The target was the DNA-binding transcriptional regulator BolA from Rhodospirillales.

Target sequence: MQVRKSLEKKLKNAFQPTWFQVLNESNMHNVPPNSESHFKVIVVSAAFNKKSRIERHQMINAILKEELEGSIHALSIQAHTIEEWSQRSGKIIGSPNCVGK

Starting nanobody, numbered sequentially along the chain: QVQLVESGGGLVQPGGSLRLSCAASGSDFSTTTKGWYRQAPGKQRELVAHIGVFGVALYADSVKGRFTISRDNAKNTVYLQMNSLKPEDTAVYYCNESSNFDPSTLTVGDDEDSSWGQGTQVTVSS

All structures and binding outcomes below were computational predictions, and none was measured.

In terms of binding the target, p.Asp102Thr presumably made the nanobody inferior to the starting design, which remained the incumbent. Asp102, in CDR3, had only grazed target Lys12, and the threonine variant could not be placed reliably. Losing a negative charge near that lysine may have contributed.

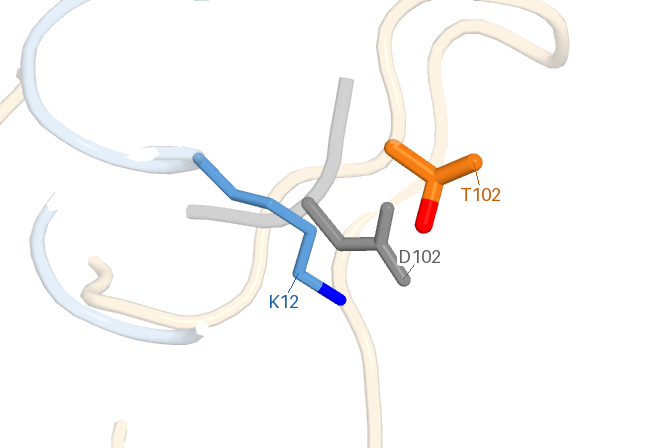
The p.Asp102Thr substitution near target Lys12, with the old side chain in gray, the new one in orange and target residues in blue. Throughout, dashed lines are the polar contacts of just the one model drawn; only those that persist from model to model count as bonds in the text.

The p.Ser104Asp substitution made predicted binding stronger, and this design became the incumbent. Ser104 in CDR3 had no consistent contact, whereas the aspartate just reached target Lys12. Although the contact was marginal, a second carboxylate near this positive side chain plausibly added electrostatic attraction.

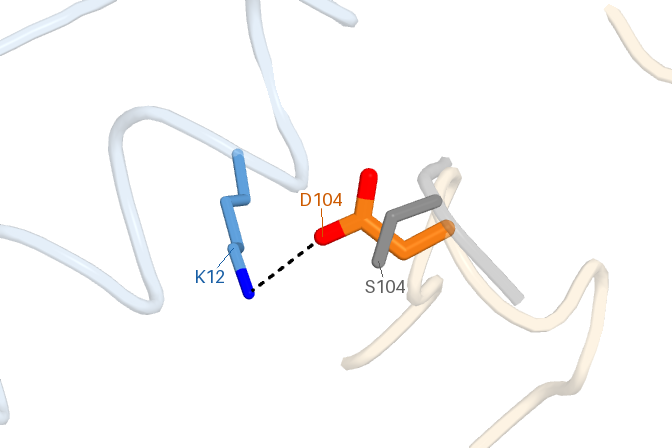
The p.Ser104Asp substitution, shown with target Lys12.

Introducing p.Asn100Tyr brought a large decline in predicted binding. Asn100 in CDR3 had rested against target Lys9 and made a backbone hydrogen bond to target Asn13. The variant had no dependable pose, so crowding by the aromatic ring was only a possible explanation.

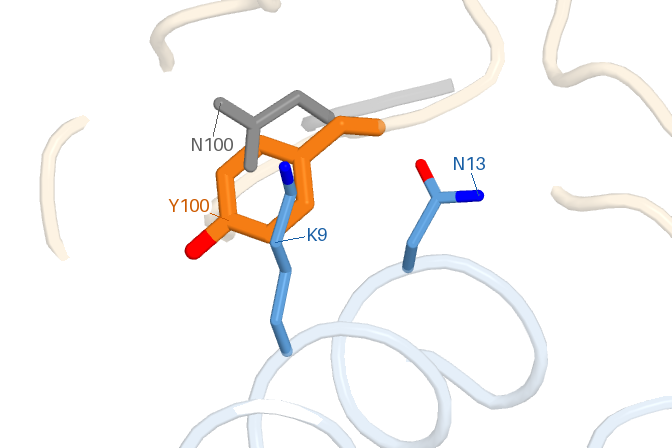
The p.Asn100Tyr variant laid onto the earlier design's pose, with target Lys9 and Asn13.

The p.Pro103Val variant's engagement with the target likely faded. Pro103 in CDR3 had lain against target Lys12 and Gln16, while valine kept only a glancing contact with Lys12. Proline restricts the backbone, so its ring may have both supplied contact surface and held the loop in shape.

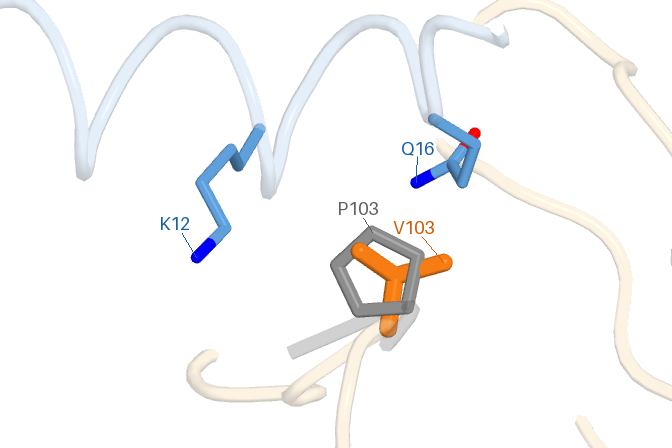
The p.Pro103Val substitution, shown with target Lys12 and Gln16.

The p.Thr33Asn design was flagged for a possible affinity gain and became the incumbent, retaining Asp104. In the preceding model, Thr33 in CDR1 had simply leaned against target Asn13. Asparagine, whose amide can both donate and accept hydrogen bonds, bonded to the backbone and side chain of that residue. Elsewhere, binder Val56 gained contact with target Gln16, while binder Val53 and Asn100 lost their packing against target Ala14 and Lys9, respectively. The paired hydrogen bonds probably outweighed these losses.

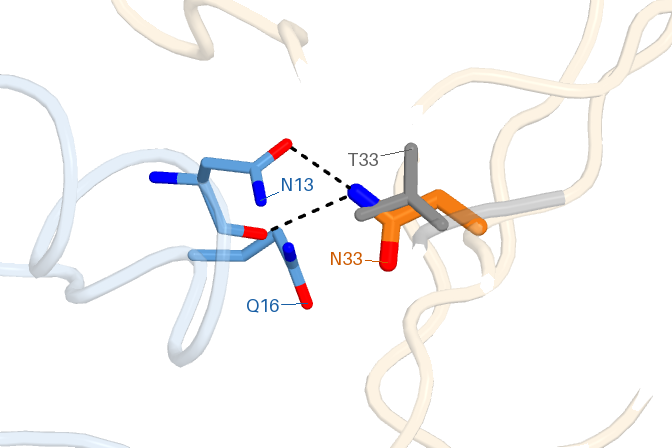
The p.Thr33Asn substitution, shown with target Asn13 and Gln16.

For target binding, p.Ser114Thr presumably made the nanobody superior to the incumbent. Neither residue at this CDR3 position touched the target consistently, so the contacts did not explain the gain. The resulting design, carrying Asn33, Asp104 and Thr114, became the incumbent.

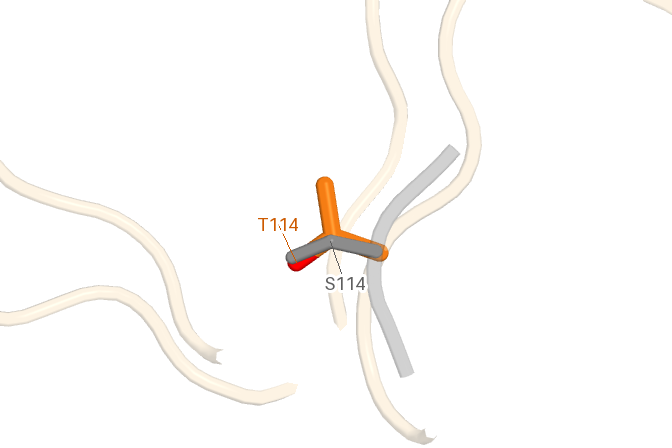
The p.Ser114Thr substitution, with no target residue close enough to be drawn.

Tested on this updated background, p.Asn100Tyr made predicted binding much weaker. Binder Asn100 now contributed only its backbone hydrogen bond to target Asn13, and the tyrosine variant again lacked a credible pose. A residue that bonds through its main chain can evidently still have side-chain requirements, perhaps for loop shape or space.

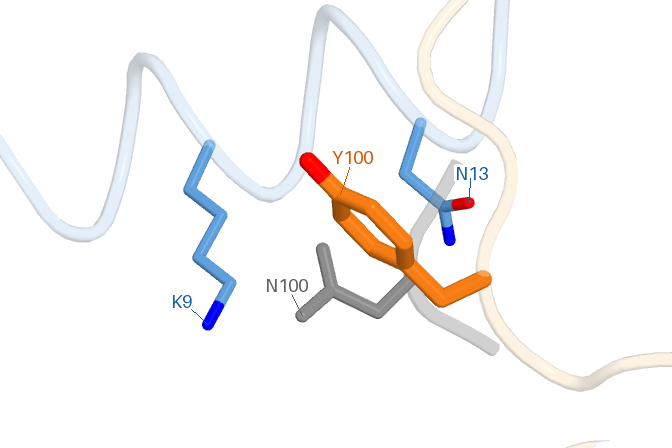
The p.Asn100Tyr substitution, shown with target Lys9 and Asn13.

Introducing p.Gly109Glu produced essentially no shift in predicted binding, and the incumbent was kept. Neither glycine nor glutamate at this CDR3 position made lasting contact with the target. Extra negative charge appeared to offer little without a positive partner in reach.

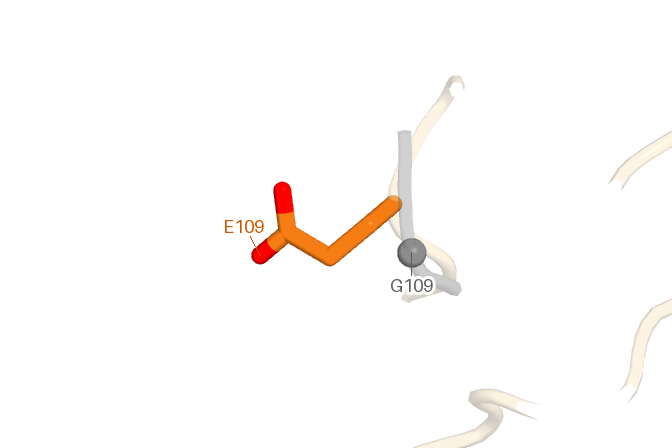
The p.Gly109Glu substitution, with no target residue close enough to be drawn.

The p.Phe101Trp variant's engagement with the target likely fell sharply. Phe101 in CDR3 had made a backbone hydrogen bond to target Asn13 and pressed against target Gln16; tryptophan merely rested against Asn13. Its binder neighbors also suffered: Asn100 lost its backbone bond to Asn13, Pro103 lost contact with Gln16, and Asp102 lost the salt bridge that it formed with target Lys12 in the incumbent. The larger indole seemed to have displaced this stretch of the loop.

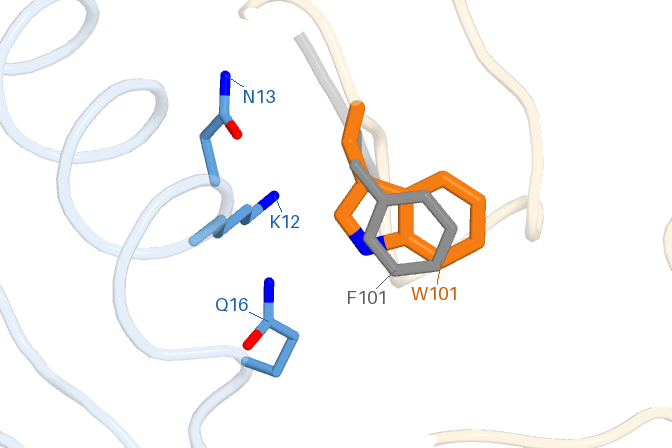
The p.Phe101Trp substitution, shown with target Lys12, Asn13 and Gln16.

The p.Gly52Leu design was flagged for a possible large affinity loss. Gly52 in CDR2 had brushed target Gln16, and no reliable arrangement emerged with leucine. The site may have left no room for a bulky side chain, or may have needed the backbone freedom of glycine.

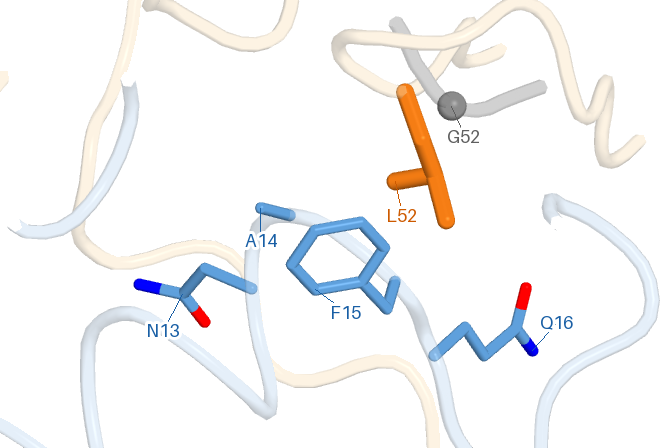
The p.Gly52Leu substitution, shown with target Asn13, Ala14, Phe15 and Gln16.

With respect to binding, p.Leu58Ile presumably left the nanobody on par with the incumbent, and it was not carried forward. Both isomers sat against target Gln16 from this CDR2 position, suggesting that the contact accepted an aliphatic side chain of this size with either branching pattern.

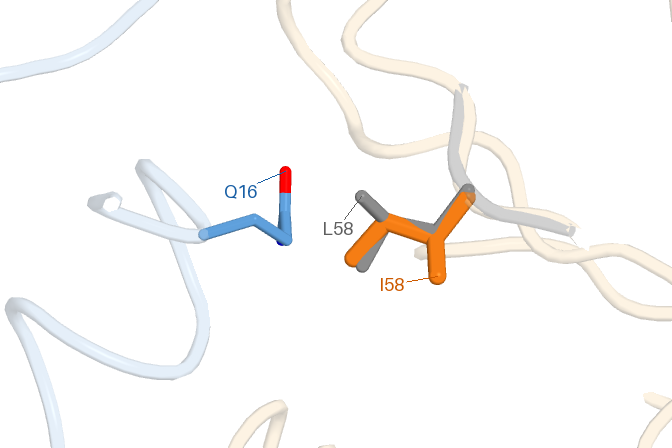
The p.Leu58Ile substitution beside target Gln16, with the old binder laid onto the new pose.

The p.Val56Ile substitution made predicted binding far weaker. Val56 in CDR2 had touched target Gln16, Ala46 and Ala47, whereas isoleucine kept the two alanines but lost Gln16. One added carbon may have disturbed a close fit, although this modest change in contacts did not fully account for so large a drop.

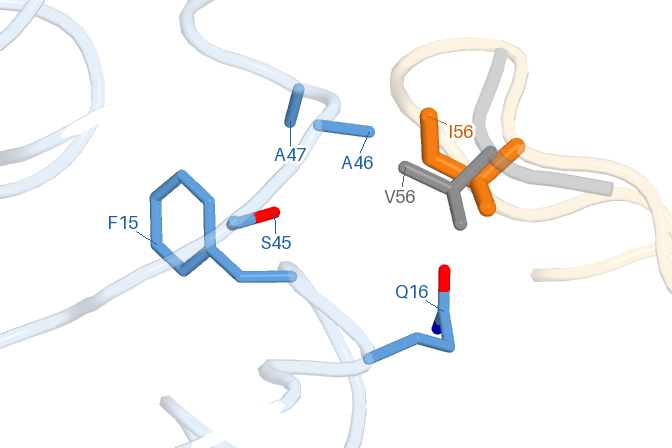
The p.Val56Ile substitution, shown with target Phe15, Gln16, Ser45, Ala46 and Ala47.

Introducing p.Asp104Asn led to a steep decline in predicted binding. In the incumbent, binder Asp104 formed a salt bridge with target Lys12. The neutral asparagine instead lay against target Thr18 and hydrogen-bonded to its backbone. Binder Val56 and Leu58 both lost contact with target Gln16, and binder Ser99 exchanged its backbone hydrogen bond to target Asn13 for simple packing. Because the two side chains are nearly the same size, the missing charge was the likeliest cause of this rearrangement.

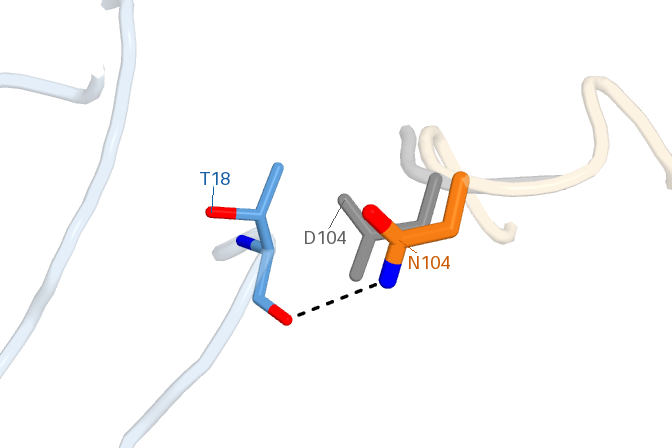
The p.Asp104Asn substitution beside target Thr18, with the old binder laid onto the new pose.

The p.Asp104Glu variant's engagement with the target likely weakened. Glutamate preserved the charge but not the salt bridge, only skimming target Lys12 and Cys98. The loss was smaller than with asparagine, consistent with charge being useful here and the shorter aspartate positioning it better.

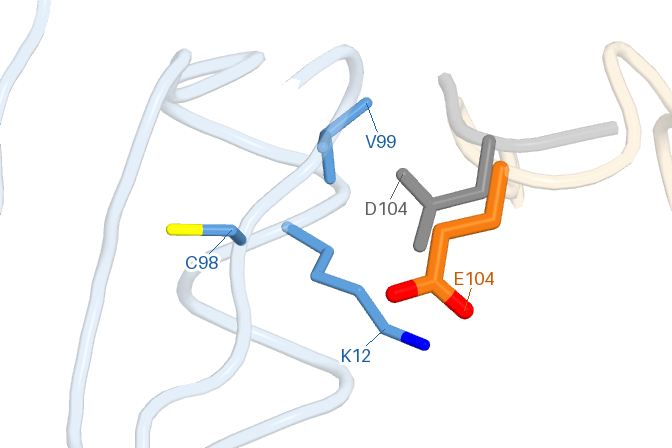
The p.Asp104Glu substitution, shown with target Lys12, Cys98 and Val99.

The p.Asn100Lys design was flagged for a possible major loss of affinity. Binder Asn100 had made its backbone hydrogen bond to target Asn13, while the lysine variant could not be positioned with confidence. Repulsion from target Lys9 was conceivable, but neutral tyrosine had also fared badly, so excess side-chain length or the loss of asparagine's role in shaping the loop better fitted both results.

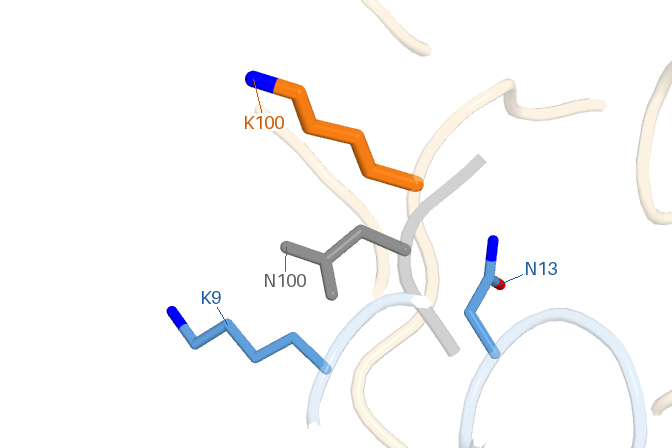
The p.Asn100Lys substitution, shown with target Lys9 and Asn13.

As to target binding, p.Pro103Arg presumably made the nanobody far inferior to the incumbent. Binder Pro103 had nestled against target Lys12 and Gln16, and arginine yielded no trustworthy pose. Like valine, it removed the proline's backbone constraint. It also put a long, positive side chain near Lys12, which may explain the heavier penalty.

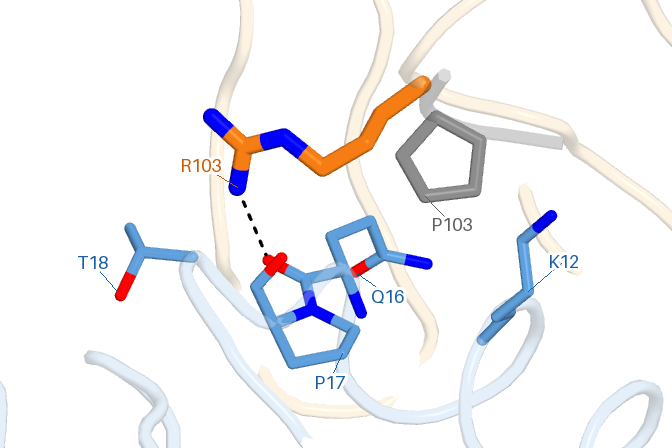
The p.Pro103Arg substitution, shown with target Lys12, Gln16, Pro17 and Thr18.

The p.Phe101Tyr substitution made predicted binding much weaker. Tyrosine kept the backbone hydrogen bond to target Asn13 but lost phenylalanine's contact with target Gln16. Binder Val53 regained contact with target Ala14, yet the side-chain bond from binder Asn33 to Asn13, the backbone bond from binder Asn100 to Asn13 and the salt bridge from binder Asp102 to target Lys12 all disappeared. Together with the tryptophan result, this suggested a site with little tolerance for a larger or more polar ring.

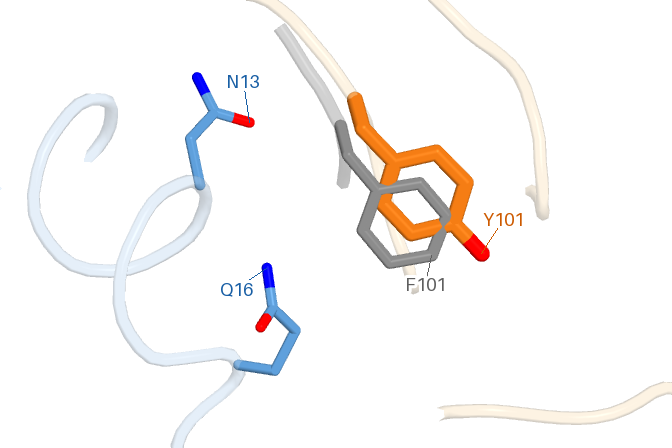
The p.Phe101Tyr substitution, shown with target Asn13 and Gln16.

The best design overall carried p.Thr33Asn, p.Ser104Asp and p.Ser114Thr. It was predicted to bind far better than the starting nanobody, and its interface was modelled with moderate confidence.

Final sequence: QVQLVESGGGLVQPGGSLRLSCAASGSDFSTTNKGWYRQAPGKQRELVAHIGVFGVALYADSVKGRFTISRDNAKNTVYLQMNSLKPEDTAVYYCNESSNFDPDTLTVGDDEDTSWGQGTQVTVSS

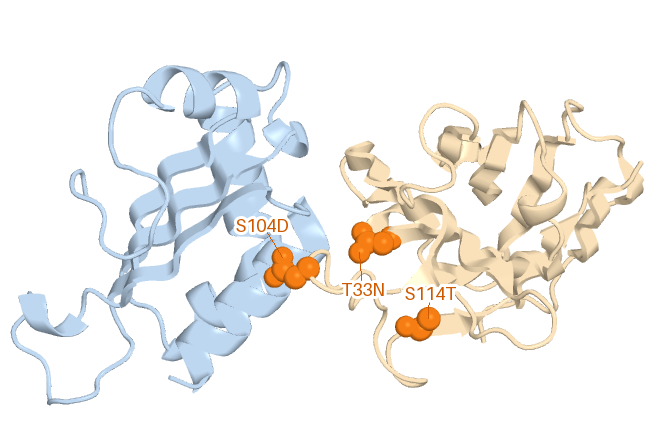
The whole final complex, with the target in pale blue, the binder in pale orange and side chains differing from the start as orange spheres.

Overall, the predictions favored a binder built around target Lys12, Asn13 and Gln16. Lys12 was best met by aspartates at binder positions 102 and 104, flanking Pro103. Asn13 took hydrogen bonds from the amide of binder Asn33 and the backbone of Ser99, Asn100 and Phe101. Gln16 was surrounded by binder His50, Val56, Leu58, Phe101 and Pro103, with isoleucine equally acceptable at position 58. Binder Phe54, which was never varied, covered a hydrophobic patch of target Ala14, Phe15, Ala47, Met59 and Ile63, while Val56 also met Ala46 and Ala47. Threonine was preferred at binder position 114 for reasons the contacts did not reveal.

The predictions disfavored larger side chains at binder positions 52, 56, 100 and 101, replacement of Pro103, removal of either negative charge facing Lys12, and lengthening of Asp104. Even conservative substitutions were costly at several of these sites, so exact side-chain shape appeared to matter alongside chemistry.